The binder covers a face of the TfoX N-terminal domain-containing protein that is built from several strands, their connecting loops and part of a helix. Aromatic and methionine side chains lie across this surface, interspersed with lysines. The binder is a nanobody of 112 residues, and it meets the target with its framework as well as its three complementarity-determining regions (CDRs).

Target sequence: MPAPLPDYVTHSVELLSPLGAVRILRMFGGFGLYVDDVFMALVANEQLYLKADDTTRGRFEAAGCRPFVYEGGSKTVTMSYWTAPDDALESPALMLPWARLAFEAGLRARAAKTRTKRPPTRGKSSS

Starting nanobody sequence: EVQLVESGGGLVQAGGSLRLSCVASGITLGNHLMAWYRQPPGNERDWVATIVSDVTKYADSVKGRFTVSRDNAKNTLYLQMNSLEPEDTATYYCWDERYEIWGQGTLVTVSS

All structures and binding outcomes described here are computed predictions, with no experimental measurement behind them. Residues are numbered sequentially along each chain, without an antibody numbering scheme. Every replacement is made in the binder, and each trial is built on, and compared with, the best design so far.

## Trial 1: Val52 to Glu

Val52 in CDR2, which lies against the target's Tyr70, Val77 and Met79, becomes Glu. This probably impairs binding severely. The variant cannot be placed on the target with confidence, so its contacts are unknown, but a charge would plausibly be costly to bury in this nonpolar patch.

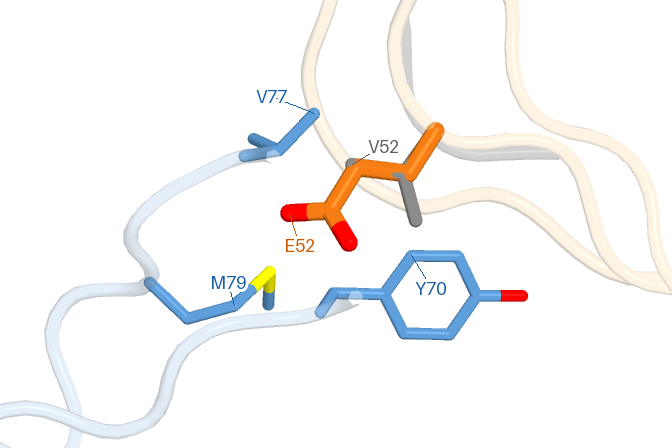
Val52 to Glu, laid onto the earlier design's pose beside Tyr70, Val77 and Met79, with the old side chain gray, the new one orange and target residues blue. Each close-up shows one of several predicted models, with close polar atoms joined by dashes; some don't hold up in repeat predictions, and the text doesn't count them.

## Trial 2: Glu100 to Ile

Glu100 in CDR3 hydrogen-bonds to the target's Tyr34, rests against that ring and Phe39, and bonds to Lys113 through its backbone. The Ile variant is seemingly a weaker binder in the model. It retains everything except the bond to Tyr34, whose hydroxyl may suffer from losing a partner.

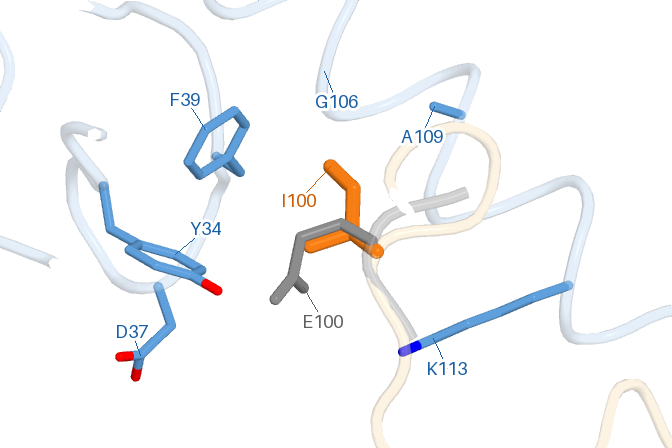
Glu100 to Ile, with the target's Tyr34, Phe39 and Lys113.

## Trial 3: Val55 to Ile

Val55 in CDR2, touching the target's Tyr70, Gly72 and Lys75, becomes Ile. Probably, this leaves the binder holding the target more tightly. Ile keeps Tyr70 and Lys75 and trades Gly72 for Glu71 and Thr76, suggesting that its extra carbon fits the surface more closely. Ile55 is carried forward.

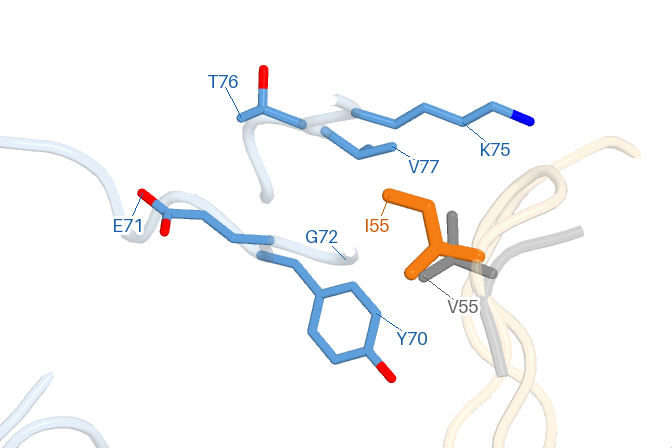
Val55 to Ile, with the target's Tyr70, Glu71, Gly72, Lys75 and Thr76.

## Trial 4: Tyr99 to Leu

Tyr99 in CDR3 leans on Lys113 of the target's helix and is replaced by Leu. The predicted outcome is a loss of binding. Leu only grazes Lys113, and the binder's Glu100 loses its bond to the target's Tyr34. A flat ring may cover the lysine's hydrocarbon stem better than Leu can.

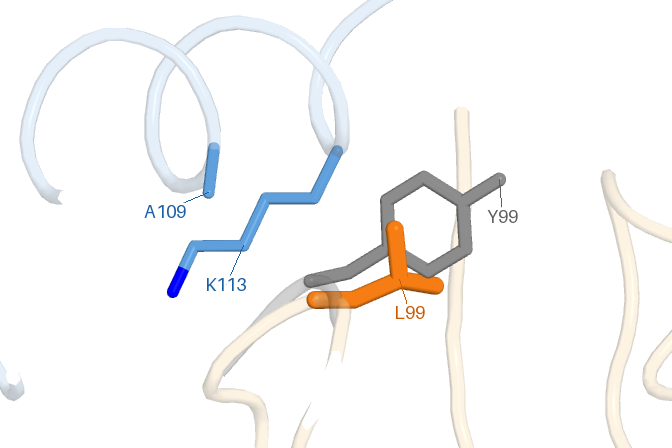
Tyr99 to Leu, with the target's Ala109 and Lys113.

## Trial 5: Arg98 to Tyr

Arg98 in CDR3 makes only glancing contact with the target's Lys51 and Ala109. Replacing it with Tyr appears to impair predicted binding. Tyr is just as peripheral, so the contacts do not explain the result.

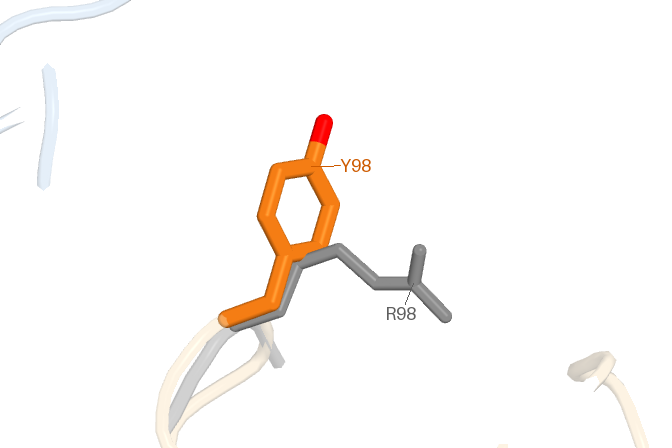
Arg98 to Tyr, with no target residue close enough to be drawn.

## Trial 6: Ile55 to Leu

Ile55, against the target's Tyr70, Glu71, Lys75 and Thr76, becomes its isomer Leu. With this replacement, modelled binding gets worse. Leu reaches Gly72 but leaves Lys75 and Thr76, and the binder's Lys57 loses its hydrogen bond to the target's Glu71 backbone. Since the volume is unchanged, shape seems to matter.

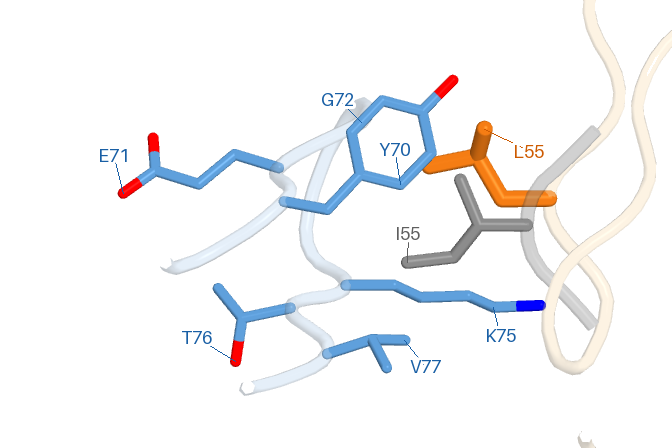
Ile55 to Leu, with the target's Tyr70, Glu71, Gly72, Lys75 and Thr76.

## Trial 7: Asp54 to Trp and Ile55 to Leu

Asp54 in CDR2 forms a salt bridge with the target's Lys75, while Ile55 touches that lysine, Tyr70, Glu71 and Thr76. Changing them to Trp and Leu probably impairs binding greatly. Trp still touches Lys75 but cannot pair with its charge, and Leu sits as in trial 6. Leu alone costs less, so Trp54 likely adds to the damage.

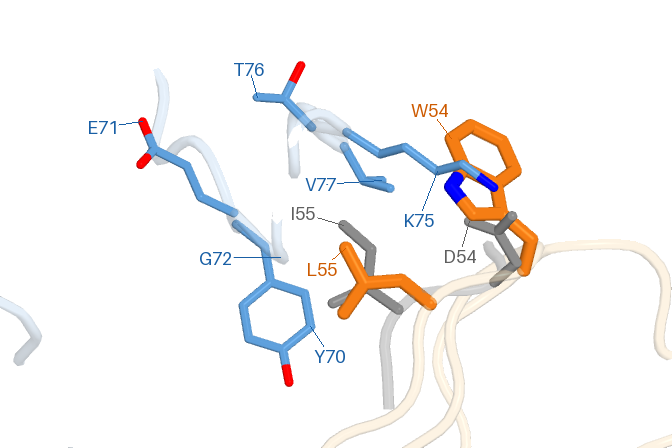
Asp54 to Trp and Ile55 to Leu, with the target's Tyr70, Glu71, Lys75 and Thr76.

## Trial 8: Glu100 to Met

Glu100, bonded to the target's Tyr34 and touching Phe39, becomes Met. The modelled variant is seemingly no different as a binder and is not retained. Met contacts the target's Val38, Phe39 and Gly106, while the binder's Trp95 takes over the bond to Tyr34. That compensation, absent with Ile100, may explain the tolerance.

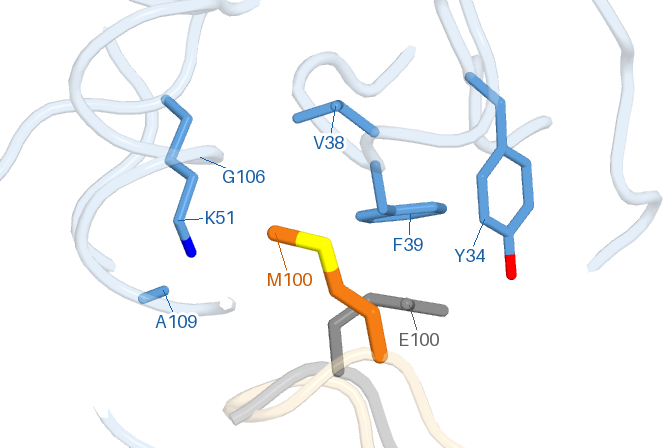
Glu100 to Met, with the target's Tyr34, Val38, Phe39 and Gly106.

## Trial 9: Ile55 to Tyr and Tyr99 to Arg

Ile55, beside the target's Tyr70 and Lys75, becomes Tyr, and Tyr99, on the target's Lys113, becomes Arg. Probably, the pair leaves the binder attached far less tightly. No reliable pose emerges. Crowding at position 55 and repulsion from Lys113 are both conceivable, but this trial cannot separate them.

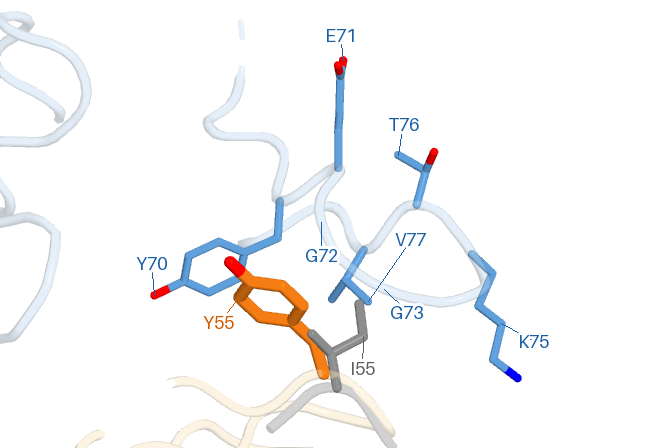
Ile55 to Tyr, with the target's Tyr70, Glu71, Gly72 and Lys75.

## Trial 10: Trp95 to Phe

Trp95 in CDR3, spanning the target's Leu25, Met27 and Phe39, becomes Phe. The computed outcome is a large loss of binding. Phe loses all three contacts and merely brushes the target's Tyr34, while the binder's Glu100 shifts its bond from Tyr34 to the Phe39 backbone. A single ring seems too small for this hydrophobic patch.

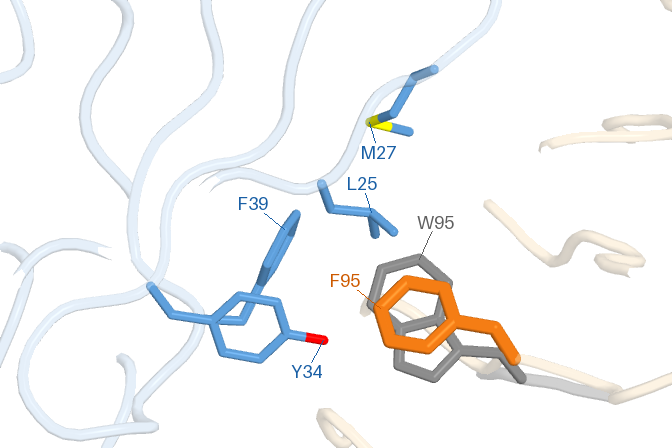
Trp95 to Phe, with the target's Leu25, Met27, Tyr34 and Phe39.

## Trial 11: Ile55 to Tyr

Ile55, touching the target's Tyr70, Glu71, Lys75 and Thr76, now becomes Tyr on its own. This appears to impair predicted binding severely. The ring lies against the target's Tyr70, Gly72 and Gly73, and the binder's Asp54 abandons Lys75 for a hydrogen bond to Ser74. Tyr is probably too bulky here, and it could by itself account for the loss in trial 9.

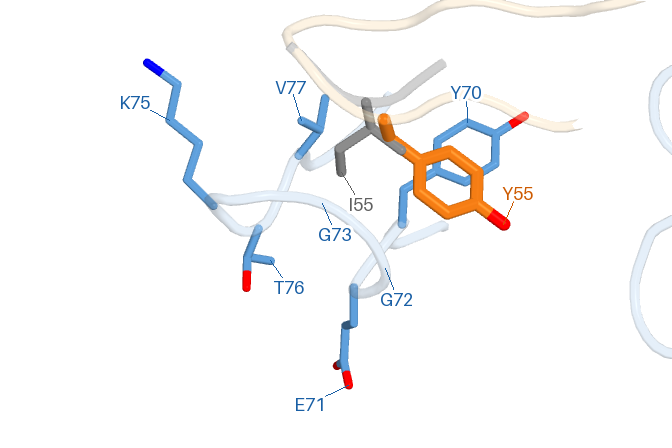
Ile55 to Tyr, with the target's Tyr70, Gly72, Gly73 and Lys75.

## Trial 12: Tyr99 to Trp

When Tyr99, resting on the target's Lys113, is enlarged to Trp, predicted binding gets worse. Trp touches both Lys113 and Ala112, but the binder's Glu100 leaves the target's Tyr34 for the Phe39 backbone. Disturbing this neighbour may outweigh the added coverage.

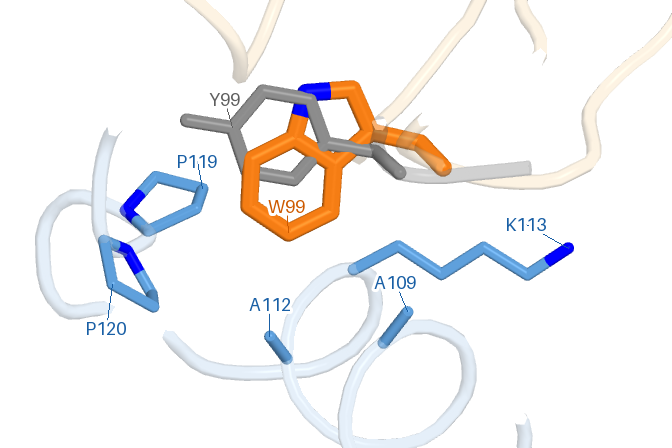
Tyr99 to Trp, with the target's Ala109, Ala112 and Lys113.

## Trial 13: Tyr99 to Asp

Tyr99 next gives up its place on the target's Lys113 to Asp. This probably impairs binding greatly. Asp touches Lys113 and bonds to it through the backbone, yet forms no salt bridge. The contacts do not account for so large a loss, though Leu, Trp and Asp together suggest that Tyr has the size and shape that suit this site.

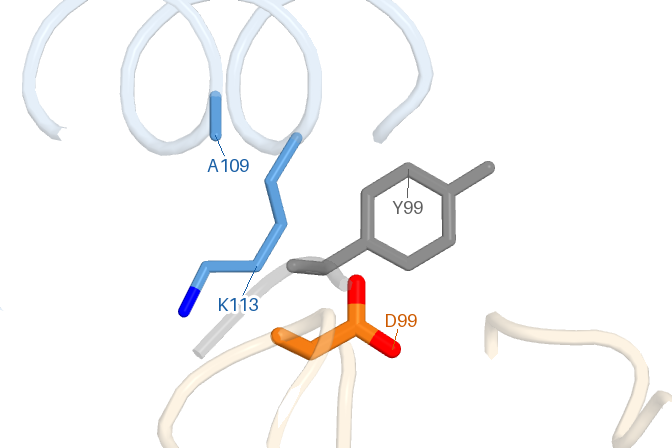
Tyr99 to Asp, with the target's Ala109 and Lys113.

## Trial 14: Leu33 to Glu

Leu33 in CDR1 nestles against the target's Met27, Phe28 and Met79. The Glu variant is seemingly a much weaker binder in the model. Only the Phe28 contact survives, and the binder's Glu100 loses its bond to the target's Tyr34. As at position 52, a carboxylate appears ill suited to nonpolar surroundings.

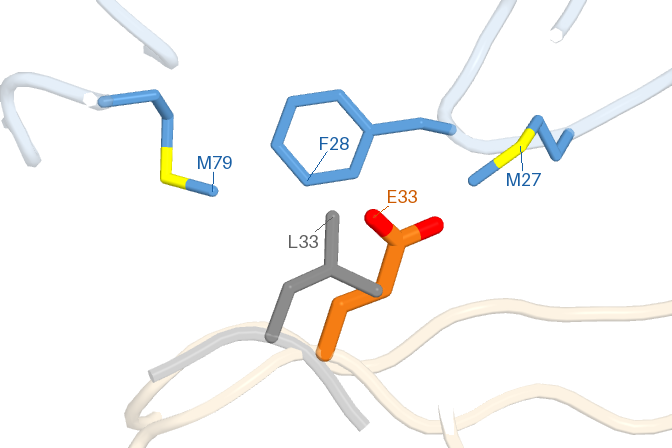
Leu33 to Glu, with the target's Met27, Phe28 and Met79.

## Trial 15: Glu100 to Asp

Glu100, bonded to the target's Tyr34 and touching Phe39, is shortened to Asp. Probably, this leaves the binder gripping the target more tightly. Asp keeps those contacts and shows the backbone bond to Lys113 seen in the starting design. The shorter chain may make the same interactions with less flexibility to surrender. Asp100 joins Ile55 in the best design so far.

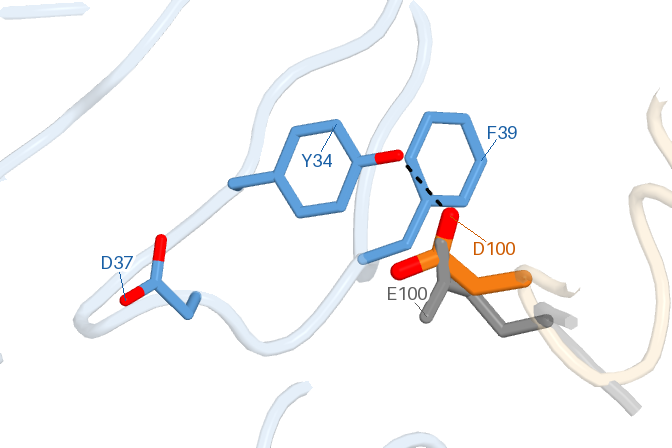
Glu100 to Asp, with the target's Tyr34, Asp37 and Phe39.

## Trial 16: Ile55 to Phe and Asp100 to Glu

Ile55, beside the target's Tyr70 and Lys75, becomes Phe, and Asp100, bonded to the target's Tyr34, reverts to Glu. The expected outcome is a large loss of binding. Glu preserves the contacts of Asp. Phe adds the target's Gly72 and Val77, but the binder's Lys57 loses its bond to the Glu71 backbone. The reversion alone costs less, judging by trial 15, so a bulky ring at position 55 again seems unfavourable.

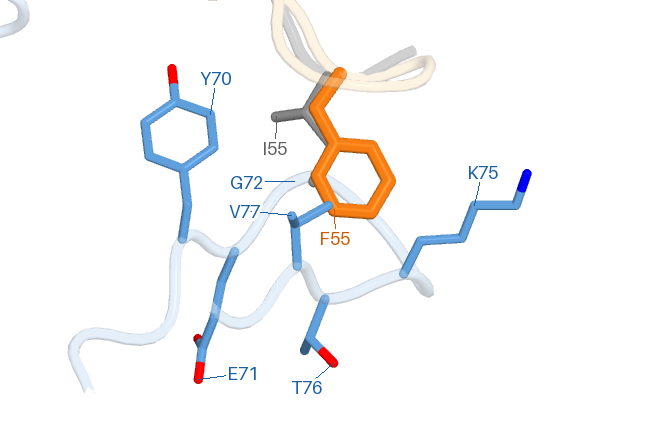
Ile55 to Phe, with the target's Tyr70, Glu71, Gly72, Lys75 and Val77.

## Trial 17: Ile55 to Asp

Ile55 gives way to Asp at its site against the target's Tyr70, Glu71, Lys75 and Thr76. This appears to have no real effect on predicted binding, and Ile stays. Asp hydrogen-bonds to Tyr70 and touches Gly72, while the binder's Asp54 exchanges its Lys75 salt bridge for bonds to the target's Ser74. New polar contacts may offset lost packing, so the position need not be hydrophobic.

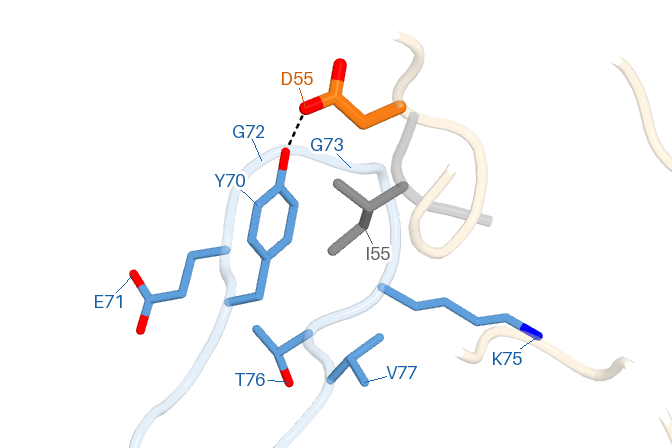
Ile55 to Asp, with the target's Tyr70, Gly72 and Lys75.

## Trial 18: Leu33 to Tyr and Lys57 to Gly

Leu33, against the target's Met27, Phe28 and Met79, becomes Tyr. Lys57 in CDR2, touching the target's Tyr70 and bonded to the Glu71 backbone, becomes Gly. With both replacements, modelled binding gets better, and they are retained. Tyr keeps the contacts of Leu, reaches Tyr70 and hydrogen-bonds to the Phe28 backbone. Gly hardly touches the target, and the binder's Glu97 loses its salt bridge to the target's Lys51. Fuller coverage by Tyr may outweigh these losses, but neither replacement is tested alone.

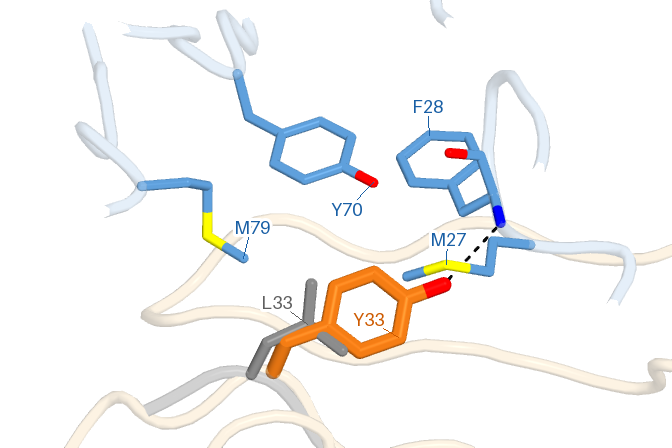
Leu33 to Tyr, with the target's Met27, Phe28, Tyr70 and Met79.

## The final design

The best design overall carries Tyr33, Ile55, Gly57 and Asp100. It has a confidently modelled interface and is predicted to bind far better than the starting nanobody.

Final sequence: EVQLVESGGGLVQAGGSLRLSCVASGITLGNHYMAWYRQPPGNERDWVATIVSDITGYADSVKGRFTVSRDNAKNTLYLQMNSLEPEDTATYYCWDERYDIWGQGTLVTVSS

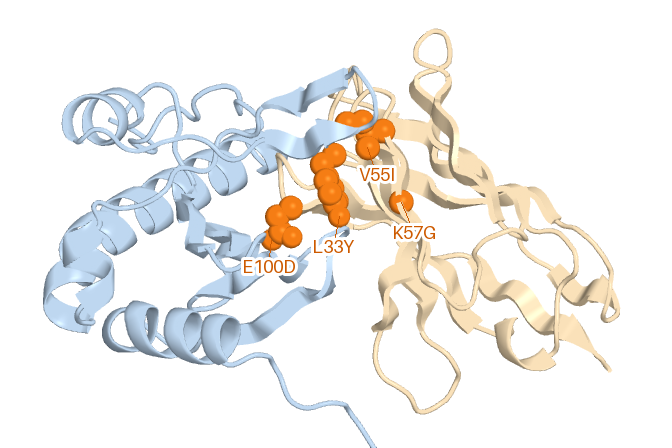
The final complex, with the target pale blue, the binder pale orange and the side chains that differ from the start as orange spheres.

## What the target wants from a binder

The predictions favour broad nonpolar coverage of the target's strands and loops: Trp at binder position 95 over Leu25, Met27 and Phe39, Val at 52 against Tyr70 and Val77, and Tyr at 33, tested only with Gly57, beside Phe28 and Met79. The binder's framework residues Tyr37, Trp47 and Trp102 extend this coverage but remain unvaried.

Binder position 55 favours Ile or a compact polar Asp, with Asp54 beside it. In CDR3, the predictions prefer Arg98, Tyr99 against the target's Lys113, and a short acidic residue at 100 that bonds to the target's Tyr34. They argue against Glu at 33 or 52, shrinking Trp95, and Leu or aromatic rings at 55, and they show that additional contacts do not by themselves make a better design.